Target, guanylate kinase from Bacillota: MHYNFTMIILVGASASGKTATALKLASKFNLSKAVTSTTRQKRIGECDGVDYFFISKEEFLKRKENNEFVETTIYNNNYYGCGINQVADDKIIVLDPNGLHAFLKLKNRHVVSFLILCDEKKRKERMYSRGDKEEKIVERLRNDVNDFDNKKIGKTDFVVDTSNLSIEETADKIYELYIDKIKSN

Starting design, a 70-residue minibinder: MTPEERKKKVEEASKSLSEKQAKMLRRIRRFYEQVGGENPKLFDSYVEDEIRQLQGGKEEFRQLVKRLFQ

The predicted pose of the binder on its target:
Amino acid sequence: MHYNFTMIILVGASASGKTATALKLASKFNLSKAVTSTTRQKRIGECDGVDYFFISKEEFLKRKENNEFVETTIYNNNYYGCGINQVADDKIIVLDPNGLHAFLKLKNRHVVSFLILCDEKKRKERMYSRGDKEEKIVERLRNDVNDFDNKKIGKTDFVVDTSNLSIEETADKIYELYIDKIKSN
Amino acid sequence: MTPEERKKKVEEASKSLSEKQAKMLRRIRRFYEQVGGENPKLFDSYVEDEIRQLQGGKEEFRQLVKRLFQ
């Protein structure tokens, strides 16, 4: 079943600012950030329906069996998945490379994808400042080298280097490119 | 109800809603235009996920959606 939804996809390495950018896009331009479902426990300060949809493992597996996810992954013994019900107009979806490829298979013709680039030094500084443990930071930086190799991620519609941009400047640039792209189609 | 009649009713209902709820109701209408009659399970799933984002008034908002899209 094919629907013609118009939406934004953001991909980028850890601490590239892609999530903060998605939130700024949503608040400033009347868009809605897609919400991932997960089986991990909600942490203090997180909100159901905002950070994640926190569901049981039993419910996740039932939905997966019923093909209700675009893509799923396992991380630290917890499931993560983007529901097919999150594919809708005015959504902003933050994905890793595997998620991007799964979304492109849906043949949603109005998807506009953005690769968010940011200096490794700046991303490392952000990870430390948010309290990430050094072992996790090293692991994420190593995994990001593999996951965001140009040959592995493929082409996005746009590439935005945000190393010298604020989150708001990044969001403004992305929105301008998005609007111009959907107008020309 | 025609799509145009539904749009007018959505805009009327939106006047008494918070800005967040009004935007949400408008997104629900647009999703319904593509999905609602053809895939009611997908529509219901989308609506429930949108409602989970609300801090209060969930049941009242759910009943409003049922009146406008049922």

The site consists mostly of loops, with a short helical stretch at target residues I84 to Q86. Binder helix 1 sets F31 and V35 against a nonpolar patch formed by target Y3, F5 and A88, while its R30 pairs with target D90. Helix 2 surrounds target N85 with L42, S45, Y46 and D49, and its E50 and R52 form salt bridges with target K91 and D48, respectively.

All structures and binding effects here are computed, and would have to be confirmed by experiment. Each variant is made from the running best, initially the starting design, and compared with it.

S16Q, in helix 1, is predicted to bind better and becomes the running best. Neither serine nor glutamine keeps a contact with the target. Elsewhere, binder R27 gains a hydrogen bond to the backbone of target N30, and binder K41 a salt bridge with target E68. Glutamine favors a helix more than serine does, so the benefit may come indirectly from a steadier helix 1.

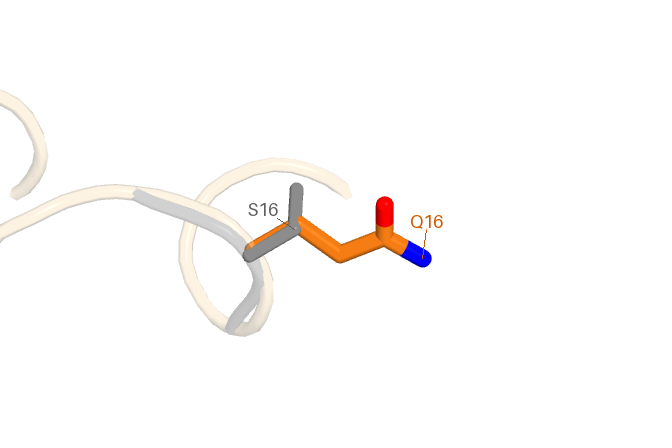
S16Q, with the old binder laid onto the new pose, the old side chain gray and the new one orange; target residues, blue in other close-ups, are too distant to be drawn. Dashes in these pictures mark polar contacts in a single prediction; some don't hold up in repeat predictions, and the text doesn't count them.

R52L with Q53M, in helix 2, is predicted to bind far worse. Binder R52 paired with target D48 and lay against G49 and F53, while binder Q53 hydrogen-bonded to target S32. The variant cannot be placed reliably on the target, so its contacts are unknown. Nonpolar replacements plausibly give up those polar bonds, but the two mutations cannot be judged separately.

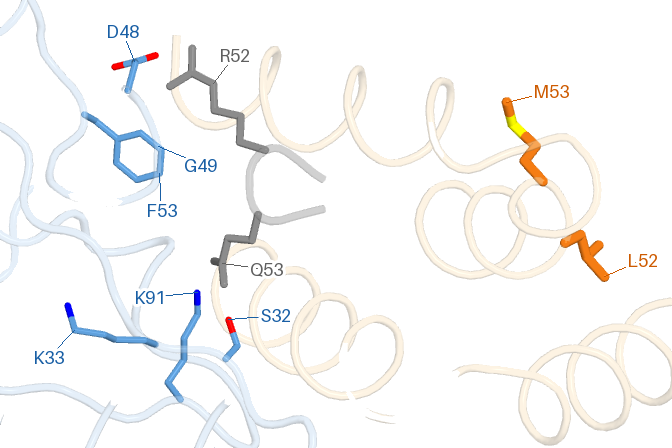
R52L and Q53M laid onto the earlier pose, with target S32, K33, D48, G49, F53 and K91.

R27M with R52Q gives a much poorer predicted binder. In helix 1, R27 bonded to the backbone of target N30 and touched S32 and D90. Methionine cannot donate that hydrogen bond, and glutamine at binder position 52 lacks the charge to pair with target D48. Either loss could matter, though again there is no dependable model of the complex to inspect.

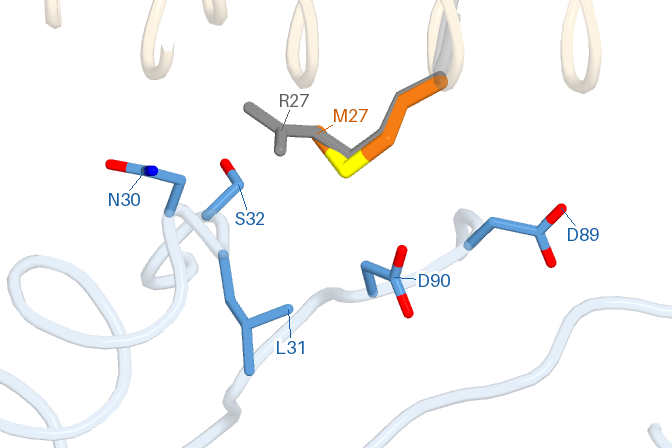
R27M laid onto the earlier pose, near target N30, L31, S32, D89 and D90.

F31Y with G57L is predicted to bind far more tightly, and both mutations join S16Q in the running best. In helix 1, tyrosine rests against target F5 and A88 just as phenylalanine did. In helix 2, leucine reaches target V50, where glycine made no lasting contact. Binder R52 also gains a hydrogen bond to the backbone of target F54, and binder Q53 settles against target V35 and F53. Covering a valine with a nonpolar side chain is an appealing explanation, as is replacing a flexible glycine within a helix, but the tyrosine may contribute too.

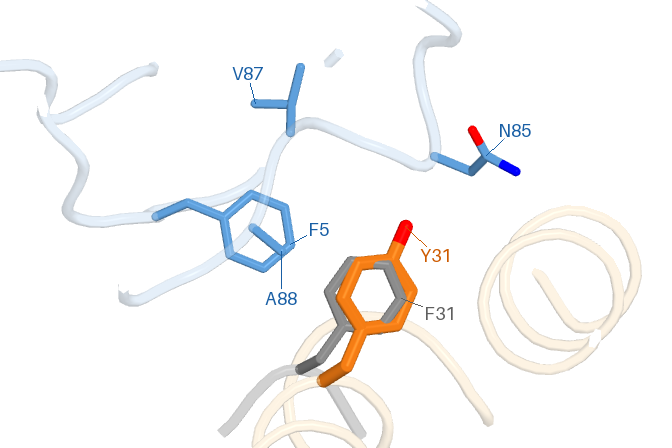
F31Y beside target F5, N85, V87 and A88.

Q34N with L57H ranks far worse. The shorter asparagine in helix 1 still touches target F5 but loses glutamine's hydrogen bond to the backbone of target N4. Histidine does not hold leucine's contact with target V50, and binder Q53 loses its contacts with target V35, F53 and Q86. Both helices give something up, so the cost may be shared.

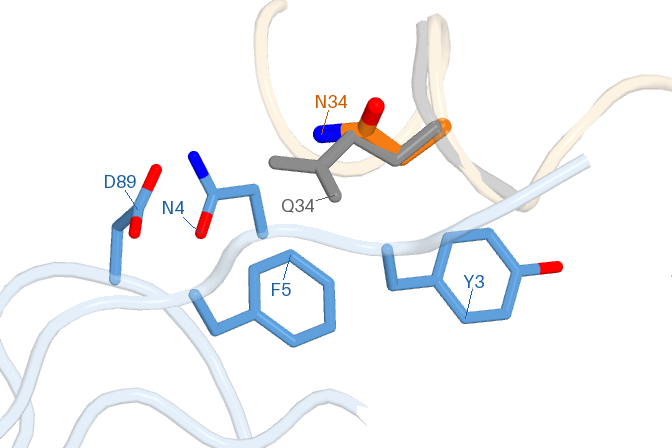
Q34N with target Y3, N4, F5 and D89.

V35T, in helix 1, is predicted to bind more weakly. Both side chains lie against target Y3, and they have nearly the same shape. Threonine replaces a methyl group with a hydroxyl, which suggests that this aromatic patch prefers a wholly nonpolar partner.

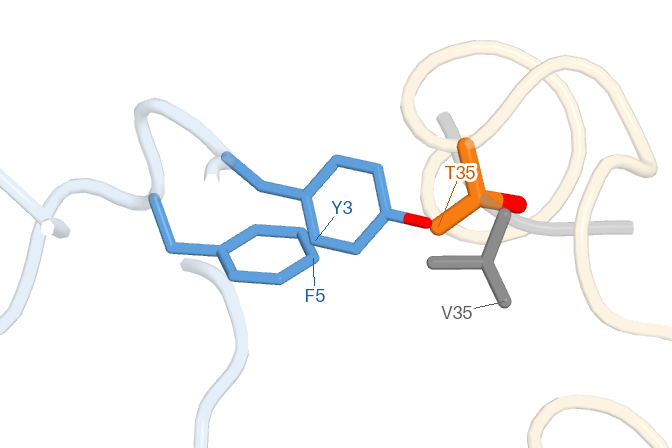
V35T next to target Y3 and F5.

D49N, in helix 2, is a poorer predicted binder. Asparagine keeps aspartate's contact with target F53 and its hydrogen bond to target N85, although binder Q53 loses a hydrogen bond to target Q86. The missing charge or that neighboring shift could be responsible; the contacts at position 49 itself do not explain the result.

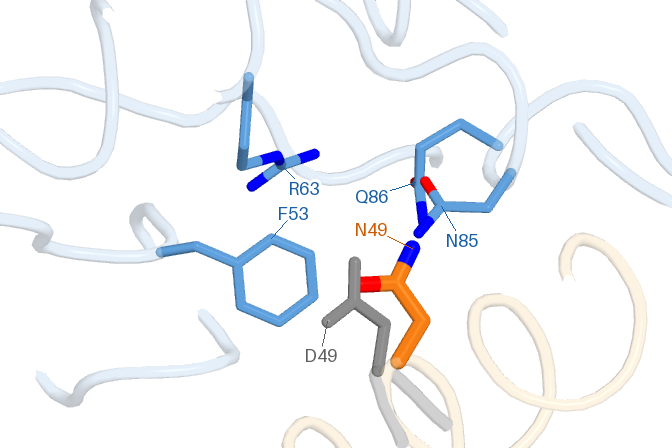
D49N among target F53, R63, N85 and Q86.

With L42Y and E60I, both in helix 2, the design is predicted to bind much worse. Leucine touched target Y3 and N85, whereas tyrosine touches I84 instead. Isoleucine keeps glutamate's contacts with target C47 and V50. Some hydrogen bonds appear elsewhere, but binder R30 loses its salt bridge with target D90 and binder Y31 leaves target A88. The larger ring may nudge the binder out of position, although its effect is not isolated.

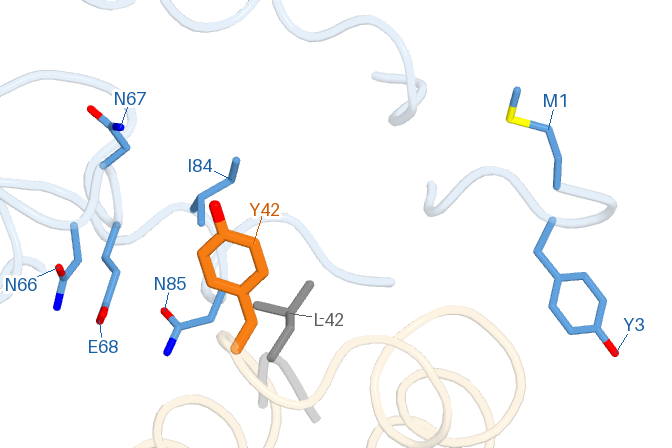
L42Y with target residues including Y3, E68, I84 and N85.

S45N with E60I ranks worse. Binder S45 hydrogen-bonded to target N85 through both backbone and side chain; asparagine stays in contact but keeps only the backbone bond. Binder I60 again lies against target C47 and V50. The small hydroxyl may fit beside N85 better than an amide, but E60I appears in both this variant and the previous one and could carry a cost of its own.

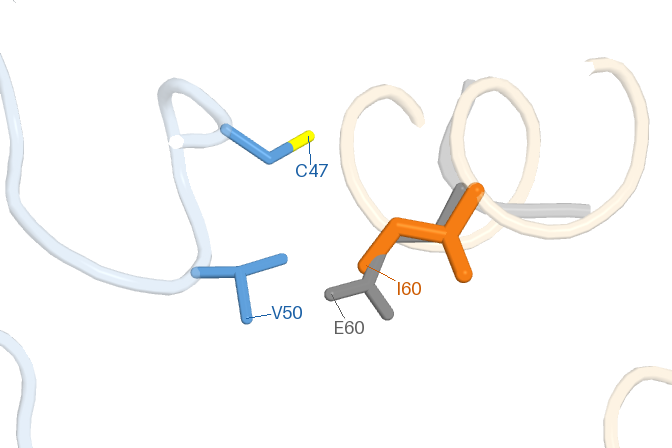
E60I beside target C47 and V50.

R27E with R52K is predicted to bind far more weakly. Binder R27 only grazed target S32, D89 and D90, and glutamate makes no stable contact there; the nearby salt bridge from binder R30 to target D90 also disappears. Lysine at position 52 still touches target F53, but loses the salt bridge with D48 and the bond to the F54 backbone, and sits near the positive target R63. Glutamate is probably unwelcome beside an acidic loop, and lysine seems unable to copy the bonding of arginine's broad guanidinium group.

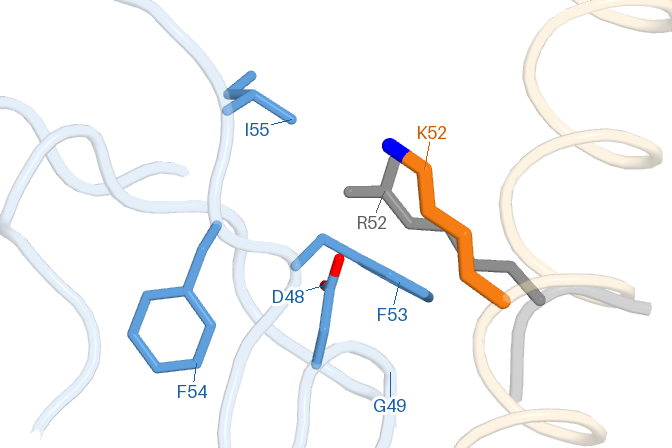
R52K with target D48, G49, F53, F54 and I55.

D49S with R52E makes a poorer predicted binder. Serine leaves target F53 and hydrogen-bonds to Q86 in place of N85, which it still touches. Glutamate loses arginine's bonds to target D48 and F54 and only brushes G49 and F53. An acid near D48 is likely unfavorable, yet the drop is smaller than in the other variants that replace R52, so the accompanying mutations probably matter as well.

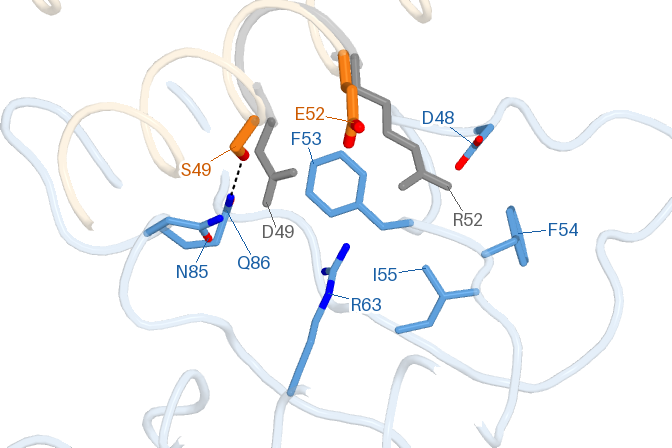
D49S and R52E with target D48, F53, F54, I55, R63, N85 and Q86.

D44A, in helix 2, leaves predicted binding about the same and is not kept. Neither side chain has a lasting contact with the target, which fits a position that contributes little to the interface.

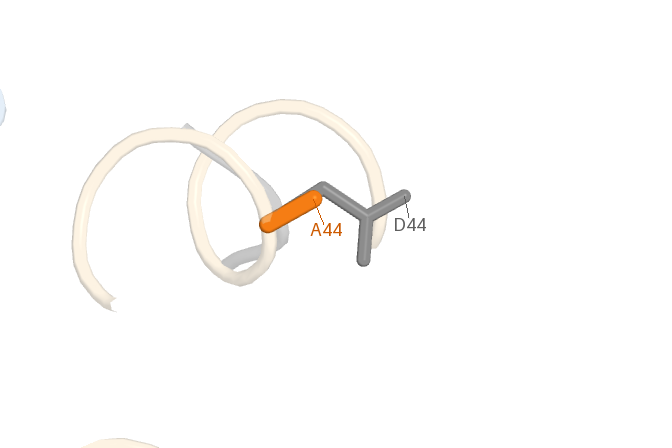
D44A, with no target residue near enough to be drawn.

E60Q with Q63R is predicted to bind better, and both helix 2 mutations enter the running best. Glutamine at position 60 retains the contacts with target C47 and V50. Binder Q63 scarcely reached target C47, whereas arginine lies against it and hydrogen-bonds to the backbone of target G45, despite approaching the positive target K42. That new bond may explain the gain. The pair also makes the binder more positive beside a loop carrying target E46 and D48, so either mutation could help.

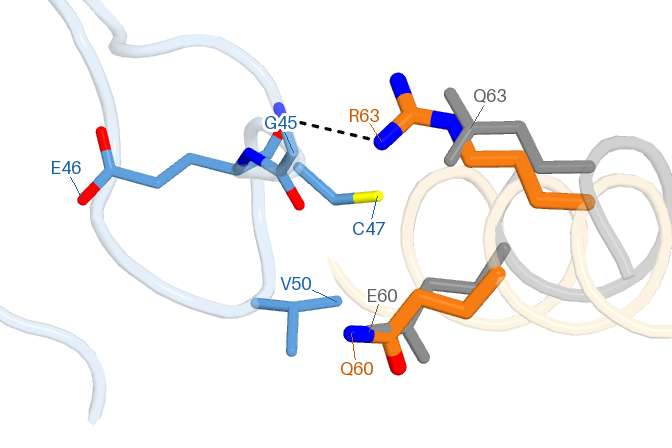
E60Q and Q63R with target G45, E46, C47 and V50.

E19N with D49A ranks about level with the running best and is not carried forward. Position 19, in helix 1, bonds to target N30 through its backbone, which asparagine does too. Alanine keeps the contact with target F53 but loses the hydrogen bond to N85. New hydrogen bonds from binder K20 and R27, to the target A26 backbone and S32 respectively, may offset this and the lost salt bridge between binder R30 and target D90. Despite the D49N result, then, an acid at position 49 does not appear essential.

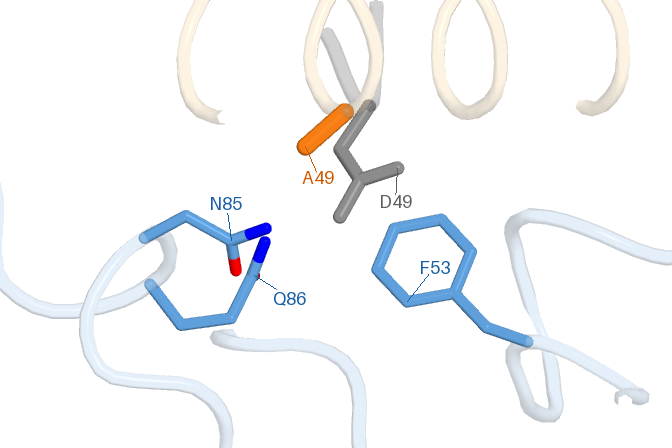
D49A near target F53, N85 and Q86.

I51L, in helix 2, makes no clear difference to predicted binding, and the running best stays as it is. Neither residue engages the target, and the two are alike in size and hydrophobicity. Binder E59 picks up a contact with target C47 without evident benefit.

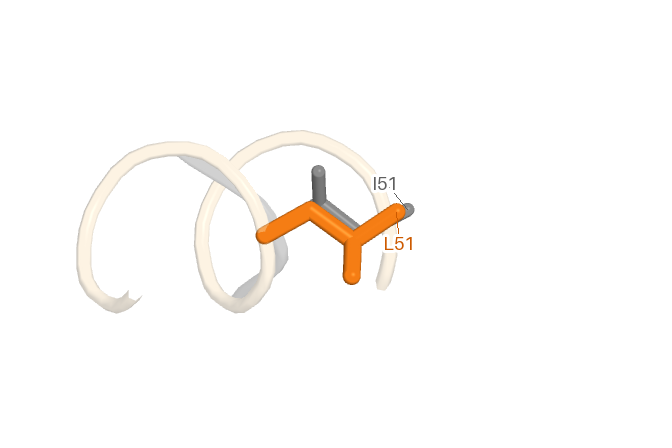
I51L, with no target residue within drawing distance.

Q16S with L57N is a far poorer predicted binder. Position 16 returns to serine and remains out of contact. Asparagine loses leucine's contact with target V50, while binder R52 loses its bond to the target F54 backbone, binder Q60 its contact with target C47, and binder K23 its salt bridge with target D90. Like the variant containing L57H, this suggests that V50 needs a nonpolar partner, though undoing the helpful S16Q probably costs something too.

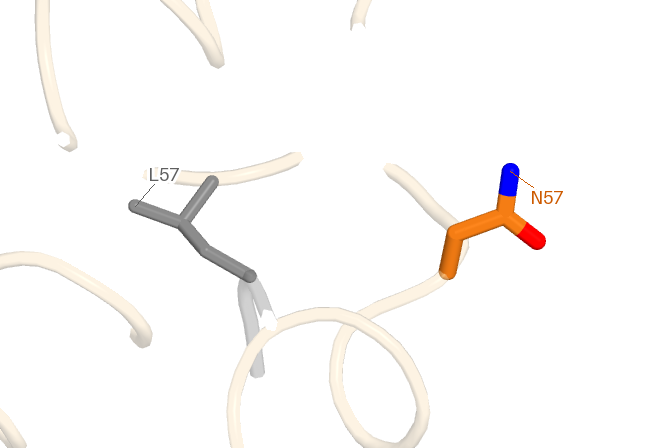
L57N, with the old binder laid onto the new pose and no target residue close enough to be drawn.

The overall best design carries S16Q, F31Y, G57L, E60Q and Q63R. It is predicted to bind far better than the starting design, and its interface is modelled with confidence.

Final sequence: MTPEERKKKVEEASKQLSEKQAKMLRRIRRYYEQVGGENPKLFDSYVEDEIRQLQGLKEQFRRLVKRLFQ

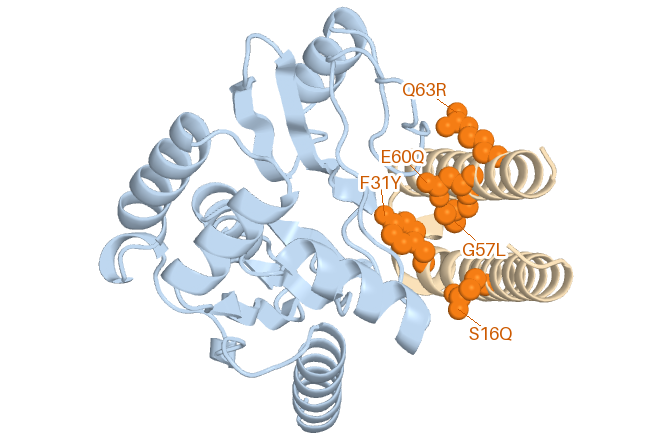
The whole final complex, with the target pale blue, the binder pale orange and the side chains that differ from the start as orange spheres.

The predictions favor a binder that covers two nonpolar areas of this target. Target Y3, F5 and A88 suit an aromatic residue at binder position 31 and valine over threonine at 35. Target V50 suits leucine at binder position 57, where variants with polar replacements fare much worse, although always alongside a second mutation.

Around these areas, the favored side chains have the reach and shape to make specific polar bonds. Binder R52 engages target D48 and the F54 backbone, binder Q34 the target N4 backbone, and binder S45 target N85, with binder L42 fitting alongside. Binder Q53 bonds to target S32 and the K33 backbone. Basic residues at binder positions 23, 27 and 30 face the acidic loop of target D89 and D90, while binder Q60 and R63 together suit the target loop from G45 to V50.

Away from the interface, the predictions prefer glutamine to serine at binder position 16 and tolerate the mutations tried at 44 and 51. Position 49, in the interface, gives mixed results. Bearing in mind that most mutations are tested in pairs, the predictions argue against replacing R52, even with lysine, and against an acid at 27, a shorter side chain at 34, a bulky ring at 42, isoleucine at 60, or added polarity at 35 and 57.